# Editing a nanobody against PTS glucose transporter subunit IIA

The target is PTS glucose transporter subunit IIA from Clostridioides: MFKKLFSKNKNEEVKSNYIKGILQSPLTGKVLSITDVPDDAFSSKMLGDGIAIEPQEGVVSSPVDGEVIQVFLPSKHAICIKSEDGLEILIHIGLDTVKMNGDGFEVLVNAGDKVYCGQKLIRFNLEKIKKSVKSVITPIVITNSYDIDRVEILRTGDICIGEDLMKVYK

The starting nanobody, numbered sequentially along its chain: QVQLQESGGGLVQAGGSLRLSCAASGNVSEILVNGWYRQAPGKEREFVAGIKGDGTRYADSVKGRFTISRDNAKNTVYLQMNSLKPEDTAVYYCAAINRNSVQLYWGQGTQVTVSS

Co-folded model of the target and the binder:
Amino acid sequence: MFKKLFSKNKNEEVKSNYIKGILQSPLTGKVLSITDVPDDAFSSKMLGDGIAIEPQEGVVSSPVDGEVIQVFLPSKHAICIKSEDGLEILIHIGLDTVKMNGDGFEVLVNAGDKVYCGQKLIRFNLEKIKKSVKSVITPIVITNSYDIDRVEILRTGDICIGEDLMKVYK
Amino acid sequence: QVQLQESGGGLVQAGGSLRLSCAASGNVSEILVNGWYRQAPGKEREFVAGIKGDGTRYADSVKGRFTISRDNAKNTVYLQMNSLKPEDTAVYYCAAINRNSVQLYWGQGTQVTVSS
């Protein structure tokens, strides 16, 4: 949830609730184990450790304070964020959604943009995705997991944007 | 597109060693992650090892026995398999993930058989 910060202290107008190593949910939906994703690139953890969400709403928000390192174009189906503490996070909306060629996706940020935890990144048409591909399951993967010790899942079942989702241990 | 071709499989005695190679061709600059998977008869395909940049990752069942490496000049990824056990018997598949589409590519597979 975005809060307007009224600050006279030099140049800061944004309040952040990001706690280093704790990723907030970028989606509202149902939490799934990454190993239950029906796509071997994600379920094998070859891309890295993580979690998945079956979305109930068509909004992706930033799970951290950080910077956009990649927006996947022209497909707009995925985004990669680097957190202030160095985590590289891939959010991949649905499976095989690259073949939708951007149809049903609206990207709200550009590569190089600073982002804050809870900032909206991508809007997507959930109903269109359901009609176009076989799965809306959305992996959230730490792509530099080779540099971390483990990931602890903080929530099972239903989750809303902004709730604590997982903790990354170095 | 990226094409992957495995080689180096065969029959080996338990305790022995084998080195698999995976040659990549096509748009190889687009490869984000290289990896090895295996599938034993009647089992689901399982992750064995992965390499991304300088980082490597291994399944627990092979940690300490298998080593993944990459020769960038040859666009070839290797899997050195030491201290082989009968349970390592499987078809071994080379895999790669495309950096731009996050699409997974597979090789044809190479059979490894470890006899007791």

All structures and binding effects here are computed, not measured, and could be mistaken.

## Round 1: G55F and A95L

Q: Should the G55F and A95L variant be considered a predicted downgrade from the starting design?

A: No, essentially a lateral move. In the binder's CDR2, G55 only grazes target Y146, while F55 rests against it. In CDR3, L95 meets target M46 just as alanine does. Elsewhere, binder Y37 and R57 lose hydrogen bonds to target S44 and the K45 backbone, which may cancel the added contact. The starting design remains the current lead.

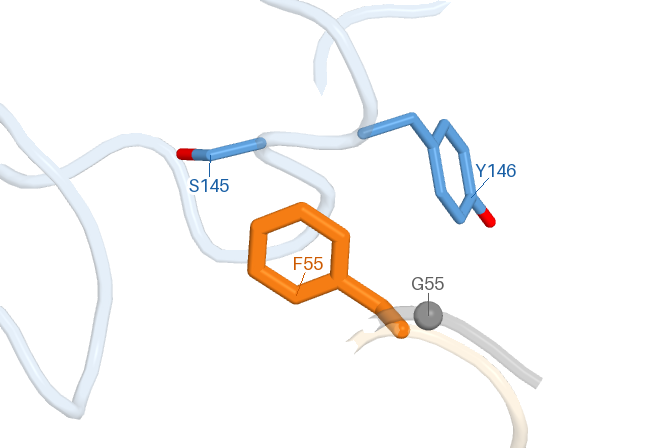
G55F beside target S145 and Y146, with the old side chain gray, the new one orange and target residues blue. Dashes in these pictures mark polar contacts in a single prediction; a bond that most other predictions lack is treated as absent in the text.

## Round 2: N34E, R99P and V102S

Q: Would N34E, R99P and V102S together be a predicted gain or loss for binding?

A: A large loss, with no reliable placement of the binder. In the current lead, N34 in CDR1 and R99 in CDR3 hardly reach the target, but CDR3's V102 nestles against target F42, F72 and H92. A small, polar serine plausibly suits that largely aromatic patch poorly, though the new charge or the proline could also be responsible. All are dropped.

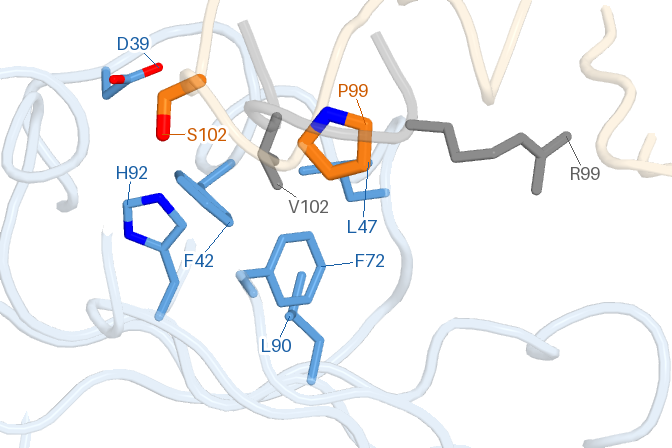
V102S and R99P, with target residues including F42, L47, F72 and H92.

## Round 3: K52G, V102D and L104S

Q: Would you expect K52G, V102D and L104S to destabilise the complex?

A: Yes, the complex is likely destabilised severely, and no dependable arrangement emerges. Glycine removes the CDR2 side chain that hydrogen-bonds to the target's T143 backbone and lies against Y146. Aspartate brings charge to the aromatic patch, and serine shortens the CDR3 side chain covering target D40 and A41. Any of these could hurt, and none is kept.

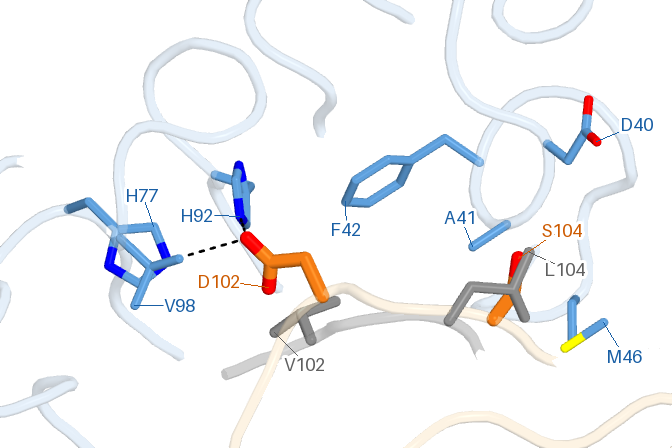
V102D and L104S, with target residues including D40, A41, F42 and H92.

## Round 4: L104M

Q: Is L104M a predicted downgrade from the current lead?

A: No, it comes out about level. Methionine keeps leucine's contacts with target D40 and A41 and also reaches M46. A flexible hydrophobic side chain of similar size seems acceptable here, but the extra reach brings no clear benefit, so L104 stays.

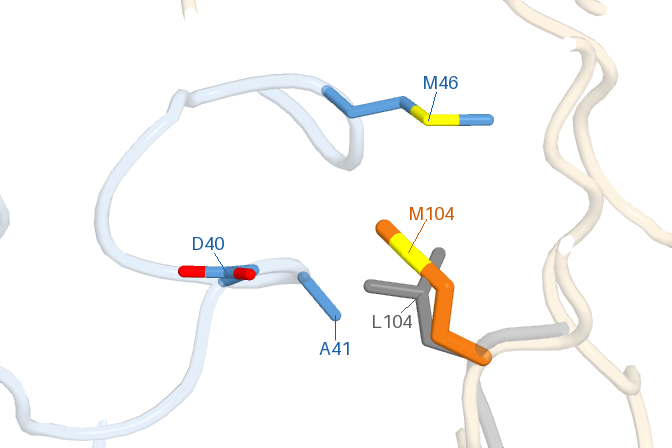
L104M beside target D40, A41 and M46.

## Round 5: G55W

Q: In the prediction, is G55W a gain or a loss for binding?

A: Neither one. Tryptophan lays its ring against target Y146, which glycine scarcely reaches, and binder Y37 gains a hydrogen bond to the target's D40 backbone. Meanwhile, binder K52 loses its contact with Y146, and binder A95 loses target M46. The exchanges may balance out, and the current lead stands.

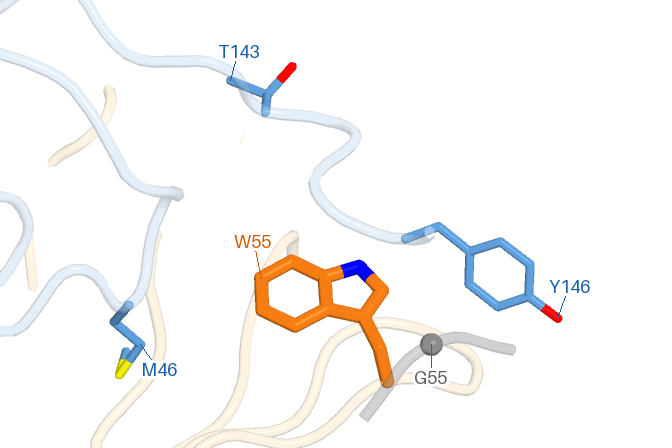
G55W with target M46, T143 and Y146.

## Round 6: G50I

Q: Would you expect G50I to make the complex less stable?

A: Yes, stability likely falls. The binder's CDR2 glycine has little contact with the target, whereas isoleucine presses against target M46. However, the binder's framework residue F47 loses M46, and its K52 and R57 both lose target Y146. The branched side chain seems to crowd out existing contacts, so G50 stays.

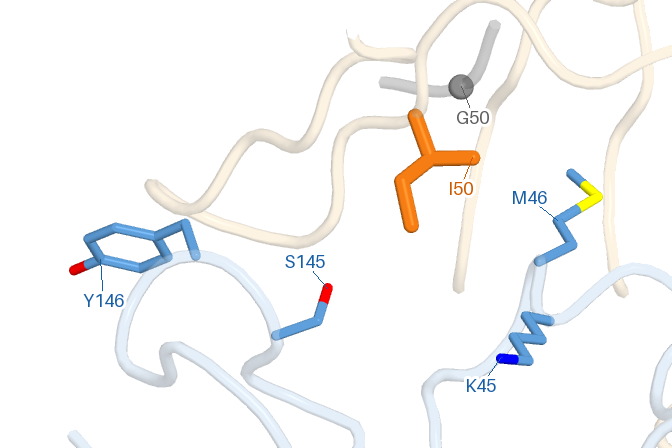
G50I with target K45, M46, S145 and Y146.

## Round 7: R57K and S101R

Q: Should R57K with S101R count as a predicted step down?

A: Yes, a downgrade. Binder R57, in CDR2, hydrogen-bonds to the target's K45 backbone and lies against K45 and Y146, but lysine keeps only the Y146 contact. In CDR3, R101 rests on target V98, which serine merely brushes. Lysine may be a poor substitute for arginine's broad hydrogen-bonding group, although the paired edits leave the cause open. Neither is kept.

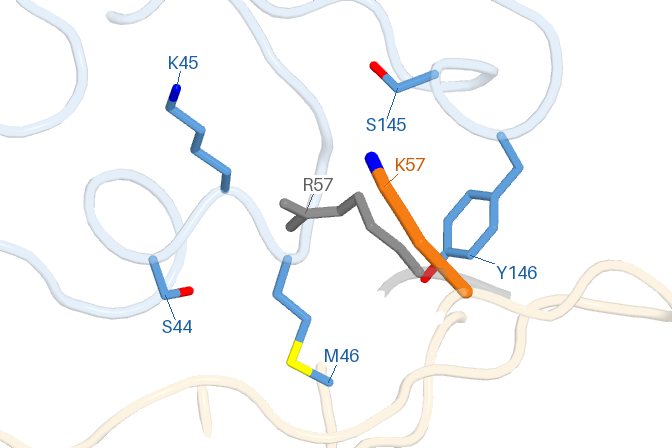
R57K with target residues including K45 and Y146.

## Round 8: T56N and V102L

Q: Would T56N with V102L be a computed gain or loss for binding?

A: A gain. Binder position 56, in CDR2, stays at the fringe of target Y146 with either side chain. L102 keeps valine's contacts with target F72 and H92 and trades F42 for L90, while binder F47 gains contact with target S44. The longer leucine may fill the hydrophobic patch better, though this round cannot separate the edits. Both enter the current lead.

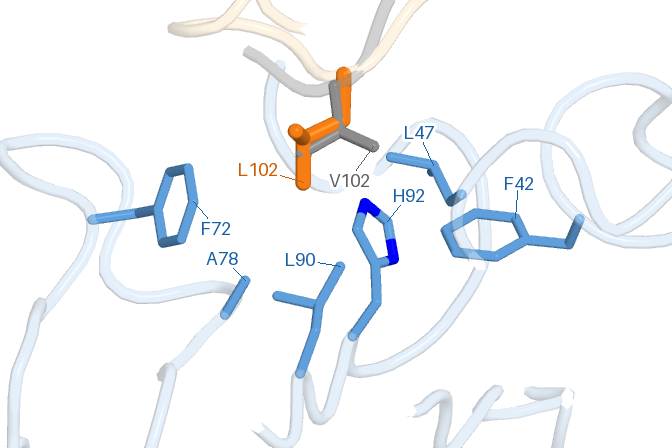
V102L with target residues including F42, F72, L90 and H92.

## Round 9: V33P, G35S and S101A

Q: Would you expect V33P, G35S and S101A to destabilise the complex?

A: Yes, the predicted destabilisation is large. In the current lead, CDR1's V33 sits against target M46, with G35 just at its edge, and binder S101 now touches target V98. None of the replacements holds a consistent contact with the target. Proline may distort the backbone, or serine may crowd the space near M46, but neither effect is isolated. The edits are discarded.

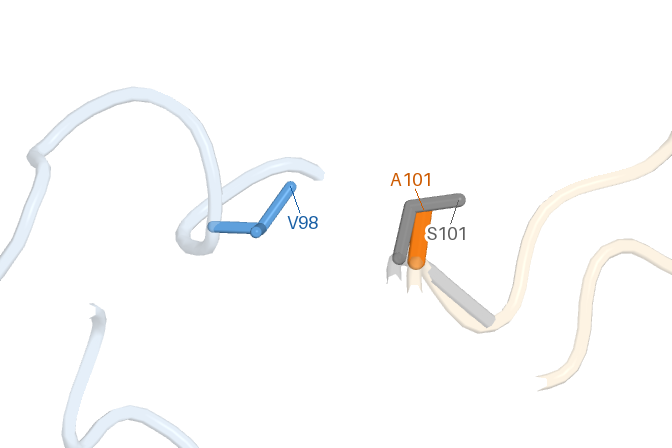
S101A with target V98.

## Round 10: L32T, G50D and R57N

Q: Do L32T, G50D and R57N amount to a predicted downgrade?

A: Yes, a steep one, leaving the binder without a credible position. L32, in CDR1, only skims target L47. Aspartate puts charge at binder position 50, where isoleucine already fares poorly, and asparagine may be too short to supply R57's hydrogen bond to the target's K45 backbone. The blame cannot be divided, and the current lead is unchanged.

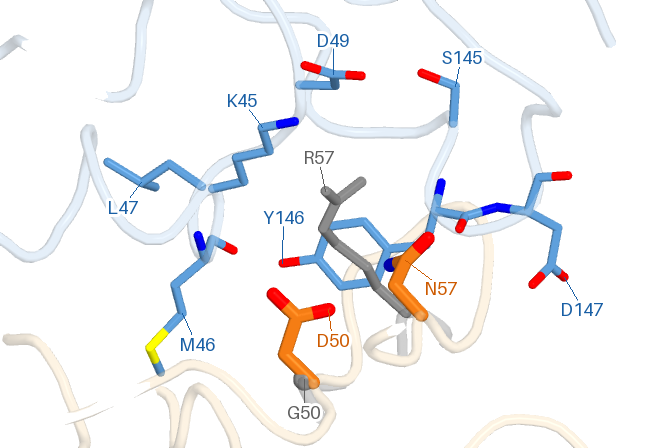
R57N and G50D laid onto the earlier design's pose, with target residues including K45, M46, D49 and Y146.

## Round 11: G55W

Q: With N56 and L102 now in the binder, is G55W a predicted gain or loss?

A: A gain. Tryptophan again covers target Y146, and this time binder R57 adds a hydrogen bond to the target's S44 backbone, with no contacts lost elsewhere. The same edit is neutral in round 5, so the value of this aromatic pairing apparently depends on the rest of the binder. W55 joins the current lead.

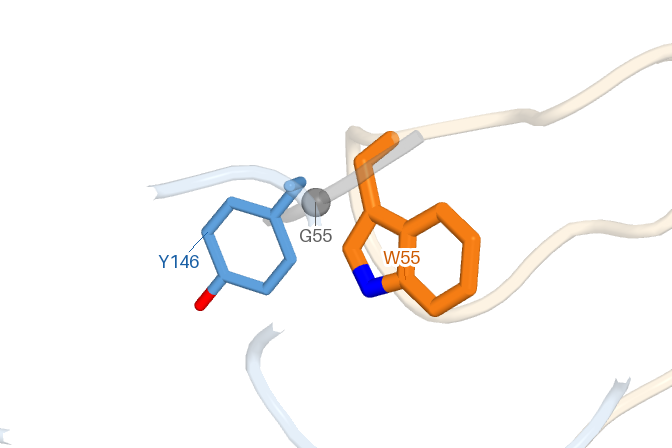
G55W beside target Y146.

## Round 12: V33I, R99N and N100I

Q: Would you expect V33I, R99N and N100I to unsettle the complex?

A: Yes, it is likely much less stable, and no trustworthy bound structure appears. Isoleucine adds bulk where binder V33 meets target M46. Binder R99 and N100 have only glancing contact around target F72, so their contacts do not explain such a drop, though a change in CDR3 shape might. None of the edits is retained.

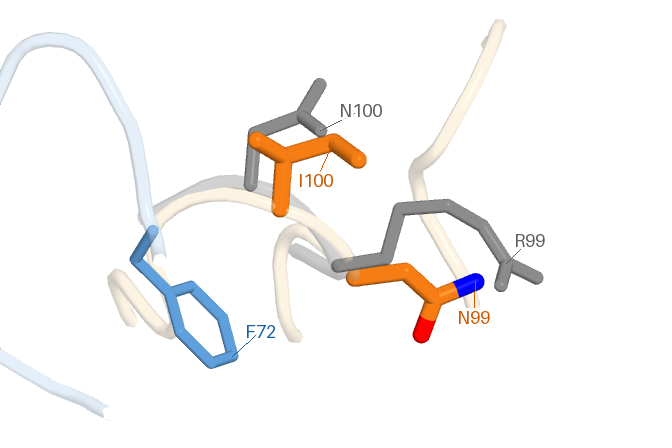
N100I and R99N with target F72.

## Round 13: V33L

Q: Should V33L be considered a predicted downgrade from the current lead?

A: Yes, a downgrade. Leucine touches target M46 just as valine does, so the contacts alone offer no explanation. The site may prefer a compact side chain branched close to the backbone. V33 stays.

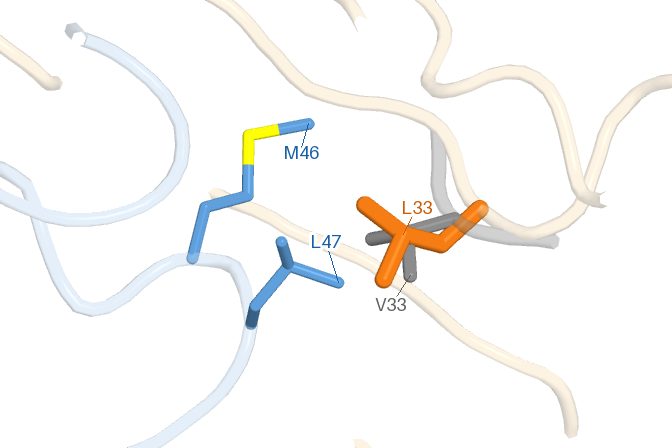
V33L beside target M46 and L47.

## Round 14: W55M and L104I

Q: Would W55M with L104I be a gain or a loss in modelled binding?

A: A loss. M55 still meets target Y146, but without an aromatic ring. Binder L104 covers target D40, A41 and M46 in the current lead, whereas isoleucine only grazes A41 and M46. The smaller surface at 55 or the different branching at 104 could be the cause, and both edits are set aside.

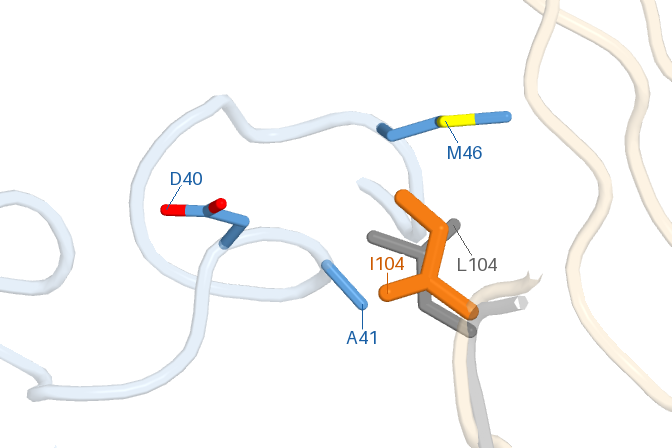
L104I with target D40, A41 and M46.

## Round 15: V33T, K52R and S101D

Q: Would you expect V33T, K52R and S101D to destabilise the complex?

A: No, the complex is likely stabilised. T33, shaped much like valine, keeps contact with target M46. Binder K52 by now hardly reaches target T143, whereas arginine hydrogen-bonds to the backbones of both T143 and M46. D101 stays against target V98 but gives up serine's backbone hydrogen bond to target H77.

Elsewhere, binder W55 gains target M46 while L104 loses it, binder Q103 loses a hydrogen bond to target D96, and binder R57 sits close to the like charge of target K45. Arginine's new bonds are a plausible source of the improvement, but no edit is tested alone. All three enter the current lead.

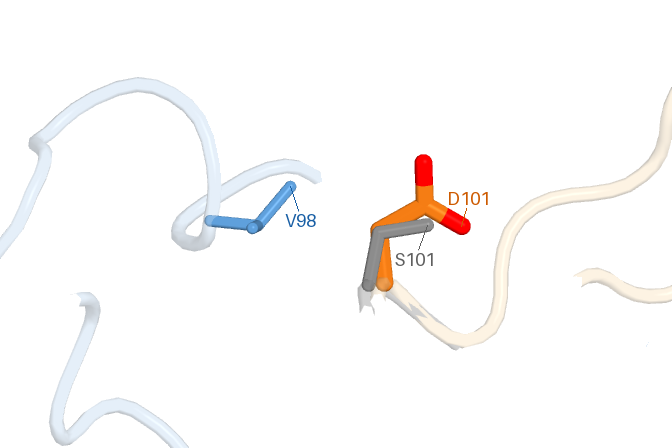
S101D beside target V98.

## Round 16: L102V

Q: Is returning to valine with L102V a predicted downgrade?

A: Yes, a large one. Valine keeps target F72 and H92 and picks up L47, but no longer reaches L90. This single edit supports the inference from round 8 that leucine's extra length suits the patch. L102 stays.

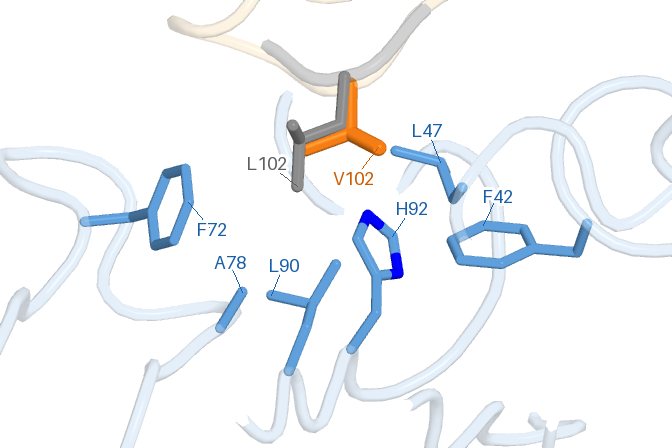
L102V with target residues including L47, F72, L90 and H92.

## The resulting design

The best design comes from round 15 and carries V33T, K52R, G55W, T56N, S101D and V102L. It is predicted to bind far better than the start, with a confidently modelled interface.

Its sequence is: QVQLQESGGGLVQAGGSLRLSCAASGNVSEILTNGWYRQAPGKEREFVAGIRGDWNRYADSVKGRFTISRDNAKNTVYLQMNSLKPEDTAVYYCAAINRNDLQLYWGQGTQVTVSS

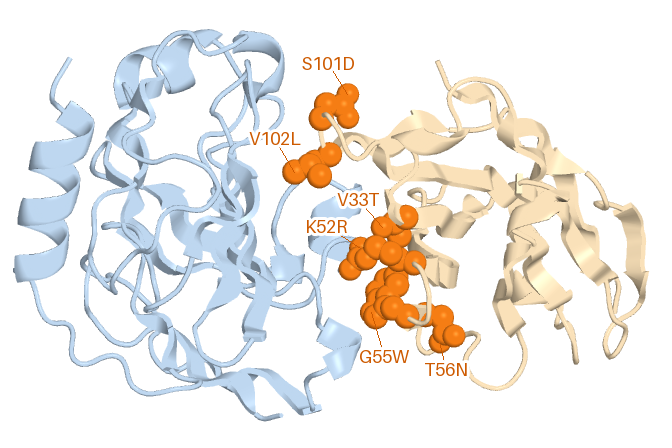
The final complex, with the target pale blue, the binder pale orange and side chains that differ from the start as orange spheres.

## What this target wants

The predictions favor surrounding target M46 with binder T33, Y37, F47, W55 and I97. Compact valine or threonine suits position 33, and glycine at 50 appears to leave needed room. Binder Y37 also hydrogen-bonds to target S44 and the D40 backbone.

In CDR3, the clearest predicted preference is leucine at 102, against target F72, L90 and H92. Leucine or methionine at 104 covers target D40 and A41, while binder D101 and Q103 rest on target V98. In CDR2, the favored design has arginines at 52 and 57 bonding to the target backbone, and tryptophan at 55 against target Y146, a benefit that depends on context.

The predictions argue against leucine at binder position 33, bulk at 50 and valine at 102. Polar residues at 102, prolines at 33 or 99, and replacements for R57 also warrant caution, though they appear only alongside other edits.